# Design review of a minibinder against a putative enzyme related to lactoylglutathione lyase

The target was a putative enzyme related to lactoylglutathione lyase.

Target sequence: MKIIRRITVFDAADVERESSFWAGLLGGTVHRDDDWHSIVVDGEWIMGVQQAPNHVPPQWPDGPQQQQVHLDLHVDDLEAAGRRALEFGGRQLQSVRAPADNPDGDERFAVWASPAGHPFCFGSH

Starting binder sequence: GVAFTKIASFRLGDYVPVAVREFYEVGPGQYQAEITPREYPVDDLDRFLADIAPLVSDEELAKQRRKFEALAAQ

Backbone model:
Amino acid sequence: MKIIRRITVFDAADVERESSFWAGLLGGTVHRDDDWHSIVVDGEWIMGVQQAPNHVPPQWPDGPQQQQVHLDLHVDDLEAAGRRALEFGGRQLQSVRAPADNPDGDERFAVWASPAGHPFCFGSH
Amino acid sequence: GVAFTKIASFRLGDYVPVAVREFYEVGPGQYQAEITPREYPVDDLDRFLADIAPLVSDEELAKQRRKFEALAAQ
Repeated sequence: MKIIRRITVFDAADVERESSFWAGLLGGTVHRDDDWHSIVVDGEWIMGVQQAPNHVPPQWPDGPQQQQVHLDLHVDDLEAAGRRALEFGGRQLQSVRAPADNPDGDERFAVWASPAGHPFCFGSH
Repeated sequence: GVAFTKIASFRLGDYVPVAVREFYEVGPGQYQAEITPREYPVDDLDRFLADIAPLVSDEELAKQRRKFEALAAQ
């Protein structure tokens, strides 16, 4: 099997808010159709946002559904990444801390949510 | 079976990326989409139309032809 293309698709009730967040965070552009937005970063189509009118935002960490999948975005500056996430409508879920299994190392991470509530991480070291 | 199909498209350089979204009914009034990402050179309208013709109505095919032509002319 050969994978021809991989895109990440997020469901959201408000497609515009969600796509604007991801494009803004990643430095990309949004291509808009009615209930579907495509996100291009550095000349590559990497994401889609699909309208789900009955979407219920995830509740992290203690929601009725466990987190299934998330993005883990490794960045050079966690504080700058956080300010950018706030600028485009994200919300912090967990402040910056070291991983529990390596508390003395240089690795740091924080947990954030997109406007639709999708949890994701910033990581650095 | 597929209950209905939606096509999203845009221009990216010399190509037209396309999301073919096929909706399956999974409960009364509830749908799950299968998303097939494809791309076509801006000069390959014929292959695009051949690929989607079995998936959409003739009216939708005509609309998609006009959209592709507009994207190719950008």

All structures and binding effects described here were computed, and confirming them would take experiments.

1. The first candidate carried R21->A in the binder's second strand and gave a large predicted loss against the starting design. R21 had formed a salt bridge with target D35, rested against target W36 and hydrogen-bonded to target Q50. Alanine has neither the reach nor the charge for that role, which probably explains why the binder could no longer be placed reliably. The starting sequence remained the working design.

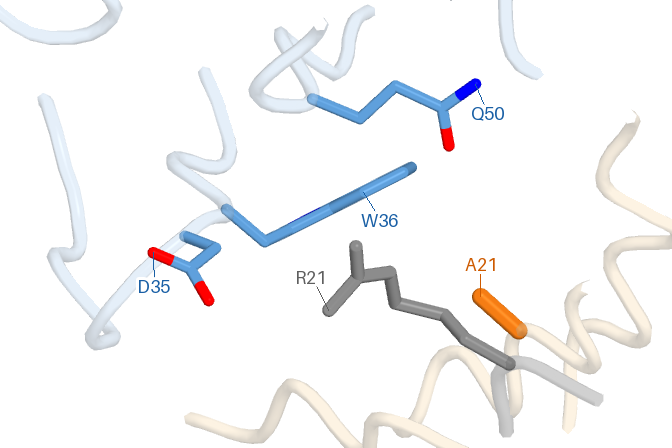
Binder mutation R21->A is shown with target D35, W36 and Q50, with the old side chain in gray, the new one in orange and target residues in blue. In every panel, a dashed line is a polar contact in that particular model; some don't hold up in repeat predictions, and the text doesn't count them.

2. Pairing R21->V with P37->Y, in the third strand, also produced a large predicted loss. Valine could not replace the arginine's polar links to target D35 and Q50, while tyrosine put a large ring where proline had lain against target R5 and W45. No dependable complex emerged. Losing the arginine may have been enough, so the tyrosine's own effect stayed unknown.

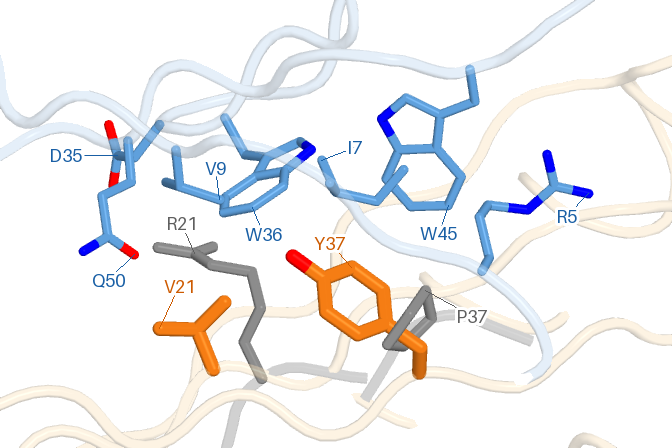
Binder mutations R21->V and P37->Y are shown with target R5, D35, W36, W45 and Q50.

3. S9->N in the first strand and V18->Y in the second together brought a large predicted loss. Binder S9 had hydrogen-bonded to target D33 through the backbone, and binder V18 had only grazed target W45. The candidate's placement was uncertain, and these modest contacts did not explain the result or single out either mutation.

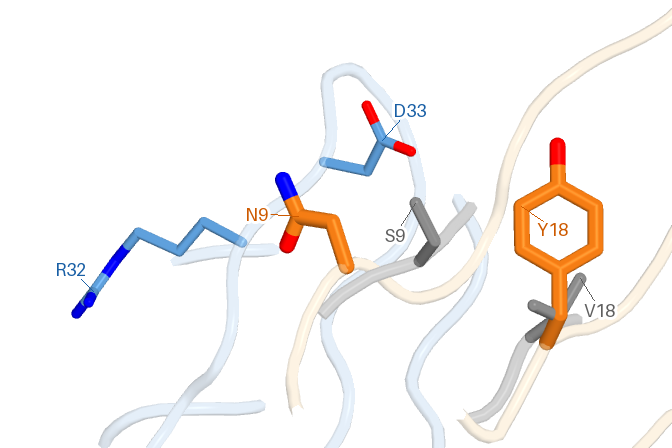
Binder mutations S9->N and V18->Y appear with target R32 and D33.

4. P17->M, in the second strand, gave a predicted gain. Both proline and methionine lay against target W45, so the contact partner was unchanged. A flexible, sulfur-containing side chain may have fitted the indole ring better, and removing proline may also have suited the strand's backbone. M17 was carried forward in the working design.

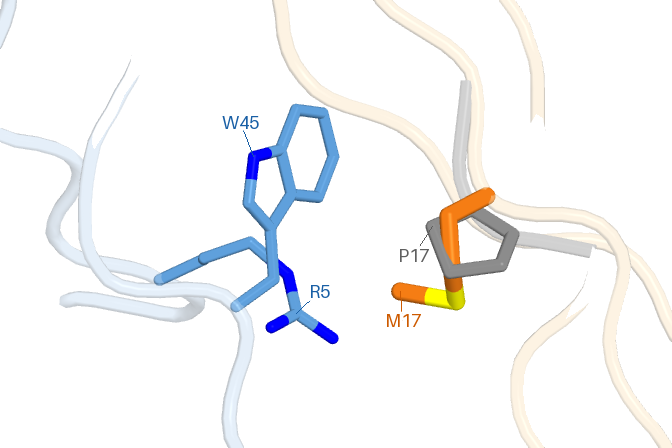
Binder mutation P17->M is shown beside target R5 and W45.

5. The combination of S9->Y and R21->L led to a large predicted loss, with no credible binding arrangement. In the working design, S9 made its backbone hydrogen bond to target D33, while R21 paired with target D35 and leaned on target W36. Leucine can mimic arginine's nonpolar stem but not its charged tip. That was a likely cause, although the tyrosine could have contributed.

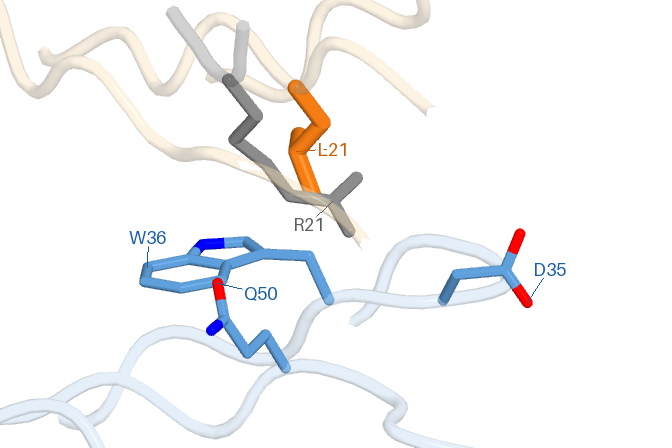
Binder mutation R21->L is shown with target D35, W36 and Q50.

6. For A8->F, in the first strand, the outcome was a large predicted loss. The alanine's methyl group had nestled against target D33 and W36, and with phenylalanine there the binder found no reliable position. A rigid benzyl group was probably too bulky for a spot where the strand ran so close to the target.

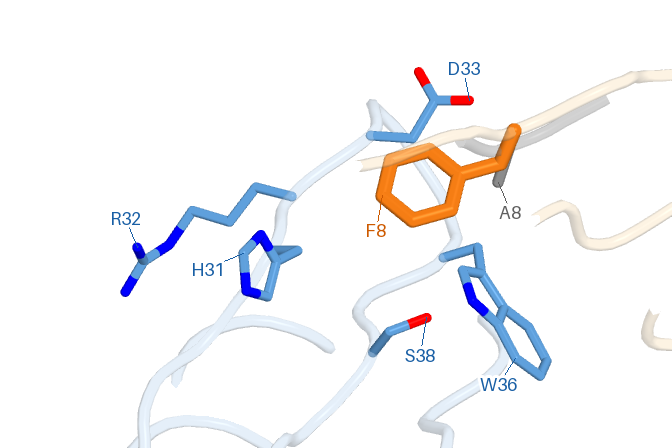
Binder mutation A8->F appears among target H31, R32, D33, W36 and S38.

7. R11->H in the first strand and I35->T in the third left predicted binding essentially unchanged. Histidine brushed target H31 as lightly as arginine had, and threonine kept the isoleucine's contact with target W36, perhaps because both side chains are beta-branched. Binder M17 also picked up a contact with target R5, without evident benefit. Neither mutation was kept.

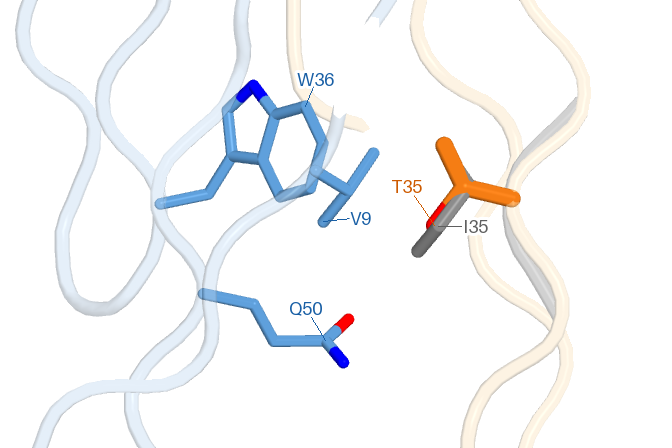
Binder mutation I35->T is shown with target V9, W36 and Q50.

8. With S9->K, predicted binding stayed about level. Lysine preserved the backbone hydrogen bond to target D33 and added a salt bridge to the same residue. The cost of desolvating and ordering a long, charged side chain may have cancelled what the new pairing offered. The working design retained S9.

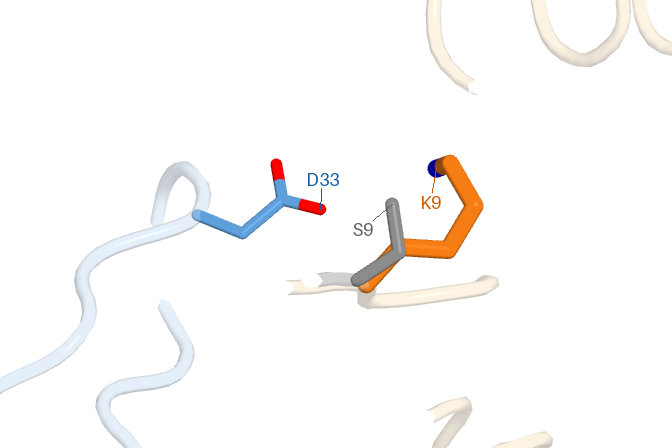
Binder mutation S9->K is shown next to target D33.

9. A candidate with F10->L in the first strand and Q30->M in the third showed a large predicted loss. Binder F10 had covered a patch made of target H31, S38, V40 and W45, whereas binder Q30 had no lasting contact with the target. The new complex was too uncertain to interpret. Removal of the broad aromatic ring was the likelier cause, though this pair did not isolate it.

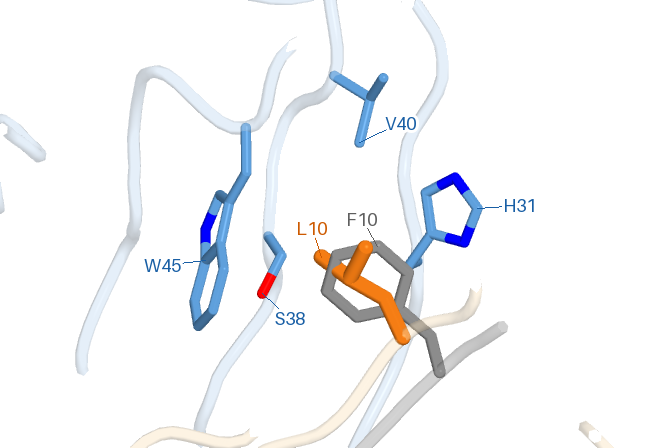
Binder mutation F10->L appears with target H31, S38, V40 and W45.

10. A19->Y, in the second strand, resulted in a large predicted loss. Alanine had touched both target tryptophans, W36 and W45, and the tyrosine variant could not be seated on the target with any certainty. The space beside those two large rings probably could not take a third.

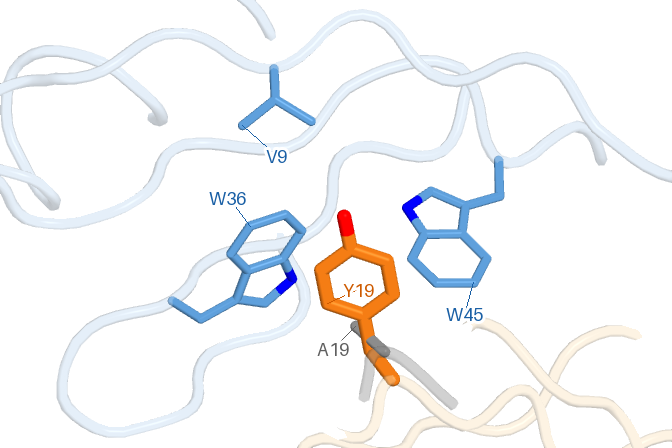
Binder mutation A19->Y is shown with target V9, W36 and W45.

11. At the same position, A19->R gave a predicted loss. Arginine stayed against target W36 but gave up target W45. The disturbance spread, as binder R21 and I35 both lost contact with target W36 and binder P37 came away from target R5. A long, charged side chain in this largely nonpolar spot appeared to displace its neighbors.

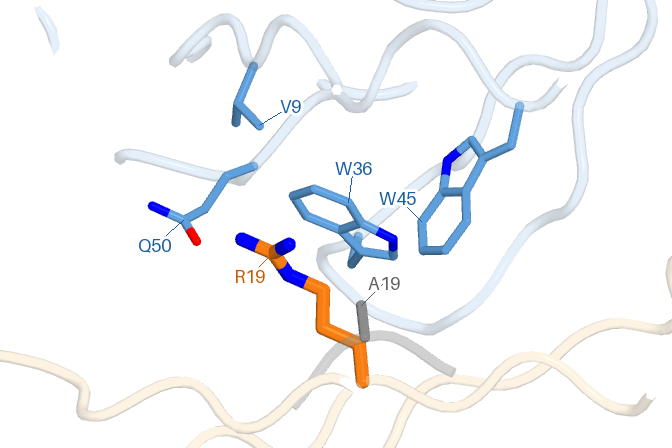
Binder mutation A19->R is shown with target V9, W36, W45 and Q50.

12. A8->K, together with Y31->F in the third strand, came out as a predicted loss. Lysine kept the alanine's contacts with target D33 and W36 and gained a salt bridge to target D35, while binder position 31 made no persistent contact in either form. The contacts alone did not explain the decline. Crowding at position 8 would fit the phenylalanine result, but an effect of F31 on the binder's fold could not be excluded.

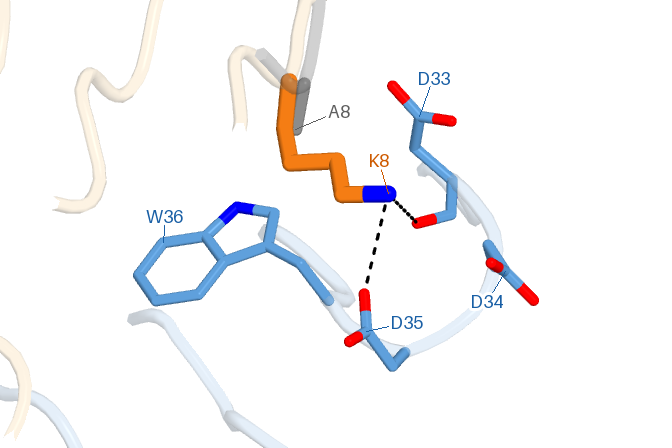
Binder mutation A8->K appears with target D33, D34, D35 and W36.

13. Two third-strand mutations, P37->L and P41->D, yielded a predicted gain. Leucine met target R5, I7 and W45, just as proline had in the working design, and neither residue at binder position 41 engaged the target steadily. Leucine may have filled the patch more fully, or replacing the prolines may have eased the strand's geometry. Both mutations joined M17 in the working design.

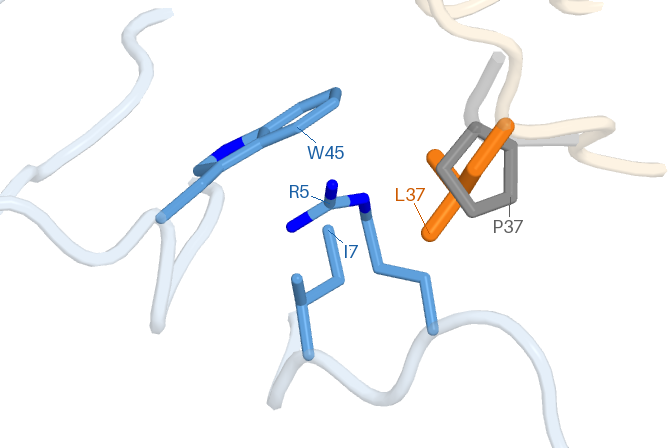
Binder mutation P37->L is shown beside target R5, I7 and W45.

14. The neighboring first-strand mutations I7->K and A8->N produced a predicted loss. Binder position 7 only skimmed target D33 before and after. N8 kept the contacts with target D33 and W36 and added hydrogen bonds to that aspartate, including its backbone. Those bonds may not have repaid the cost of fitting a larger, polar group into a tight space, although the lysine could also have been responsible.

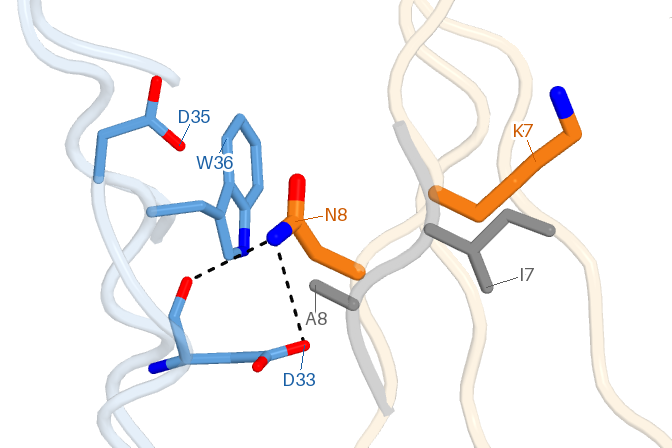
Binder mutations I7->K and A8->N are shown with target D33, D35 and W36.

15. When R21->H was combined with L37->M, a large predicted loss followed, and the binder's position became unreliable. R21 had engaged target D35, W36 and Q50, and L37 had rested on target R5, I7 and W45. Methionine is a fairly conservative substitute for leucine, whereas histidine is shorter than arginine and mostly uncharged. Together with the earlier replacements of R21, this pointed to the histidine as the probable cause.

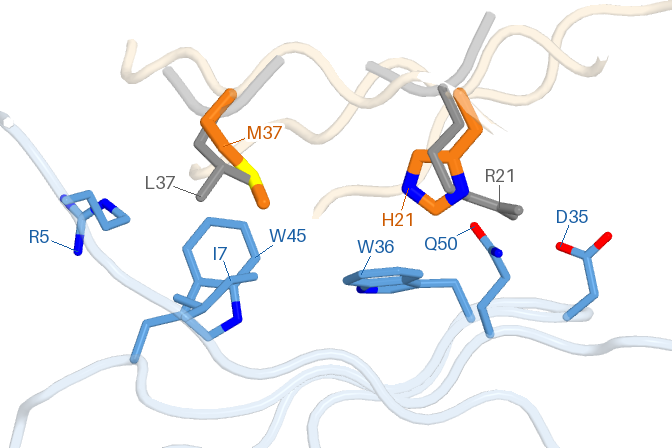
Binder mutations R21->H and L37->M appear with target R5, I7, D35, W36, W45 and Q50.

16. On its own, L12->Y in the first strand caused a large predicted loss. Leucine had sat against target V40 and the target loop residue G43, and no trustworthy complex was obtained with tyrosine. Its longer, stiffer side chain and polar hydroxyl plausibly fitted this small nonpolar surface poorly.

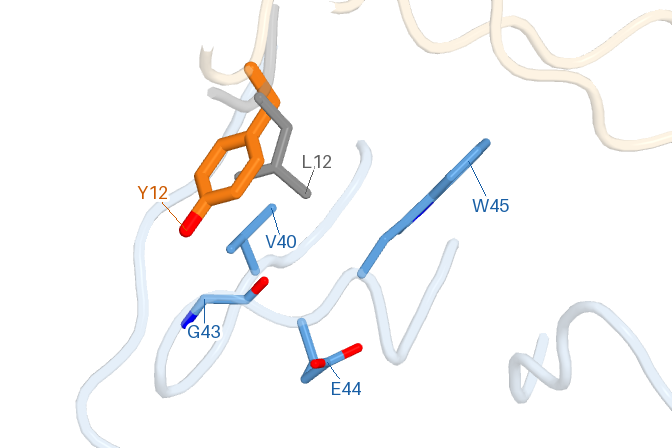
Binder mutation L12->Y is shown with target V40, G43, E44 and W45.

17. I35->T with the reversion L37->P registered a predicted loss. Threonine stayed on target W36, lost target V9 and formed a hydrogen bond to target Q50. Proline touched the same target residues as leucine, namely R5, I7 and W45. Because T35 had been tolerated in candidate 7, the proline was the likelier cause, which would also support a role for L37 in the predicted gain of candidate 13.

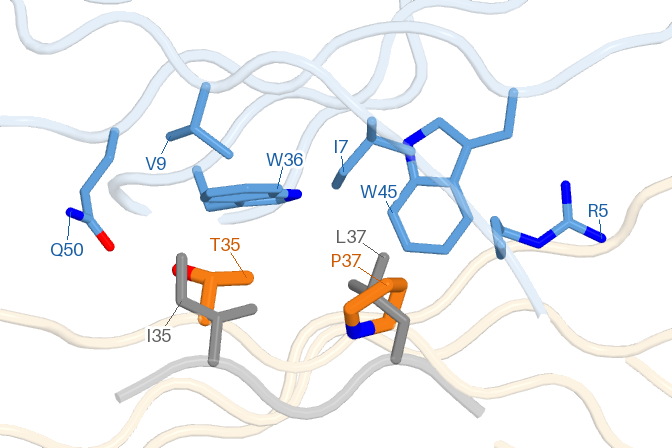
Binder mutations I35->T and L37->P are shown with target R5, I7, V9, W36, W45 and Q50.

18. F10->N alone gave a large predicted loss and left no convincing bound arrangement. A small polar amide replaced the ring that had spanned target H31, S38, V40 and W45. Read alongside the leucine in candidate 9, this suggested that the patch needed a broad, flat side chain as well as a nonpolar one.

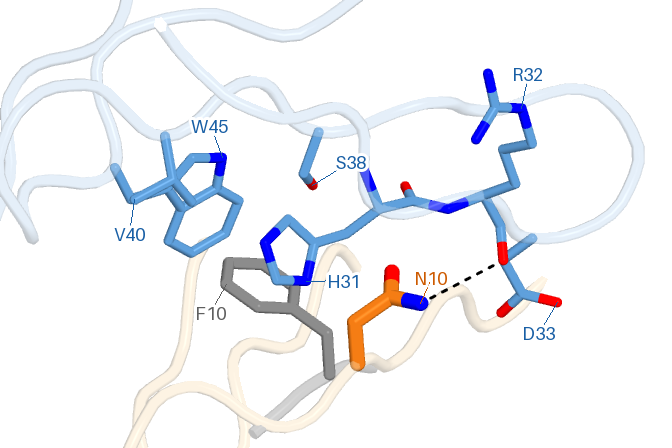
Binder mutation F10->N appears among target H31, S38, V40 and W45.

19. A19->I, combined with Q64->R in the second helix, delivered a predicted gain. Isoleucine kept contact with target W36 and W45, and may have filled the space better than alanine without the bulk of tyrosine or the charge of arginine. Binder Q64 had made no sustained contact, but R64 formed salt bridges with target D33 and D34. Binder K63 also paired with target D34, while binder L12 lost its contact with target G43. Either mutation, or both, could have supplied the benefit, and both entered the working design.

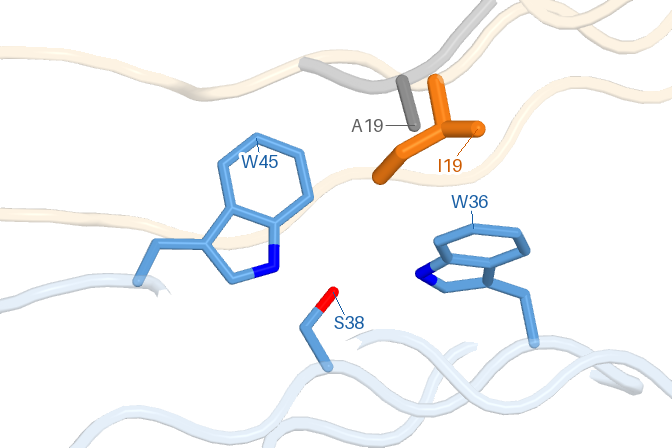
Binder mutation A19->I is shown with target W36, S38 and W45.

Candidate 19 was the best design overall. It carried P17->M, A19->I, P37->L, P41->D and Q64->R, and it showed a large predicted gain over the starting design, with a confidently modelled interface.

Final binder sequence: GVAFTKIASFRLGDYVMVIVREFYEVGPGQYQAEITLREYDVDDLDRFLADIAPLVSDEELAKRRRKFEALAAQ

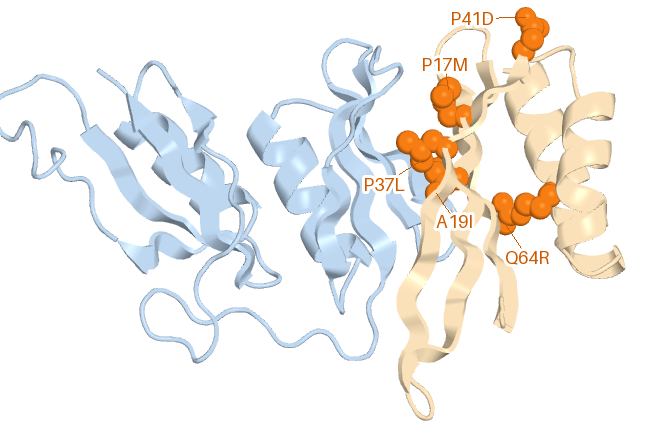
The whole final complex is shown with the target in pale blue, the binder in pale orange and the side chains that differ from the start as orange spheres.

Taken together, the predictions favored a binder whose strands covered target W36 and W45 with medium-sized nonpolar side chains. In the binder, that meant methionine at 17, isoleucine at 19 and leucine at 37, with isoleucine at 35, where threonine also seemed tolerable. They favored keeping binder R21 to reach target D35, W36 and Q50, and binder F10 to cover target H31, S38, V40 and W45, since every candidate that replaced either showed a large predicted loss. Binder position 8 did best as a small alanine and position 12 as leucine, with the backbone at position 9 hydrogen-bonded to target D33.

Around this core, the best predicted design matched the target's charges, with binder K6, K63 and R64 facing the acidic target stretch from D33 to D35, and binder E39 facing target R5. The predictions argued against aromatic rings at binder positions 8, 12 and 19, arginine at 19, and proline at 17 and probably 37. They also gave little reason to pursue polar contacts for their own sake, as candidates with an extra salt bridge or hydrogen bond from binder position 8, 9 or 35 showed no predicted gain.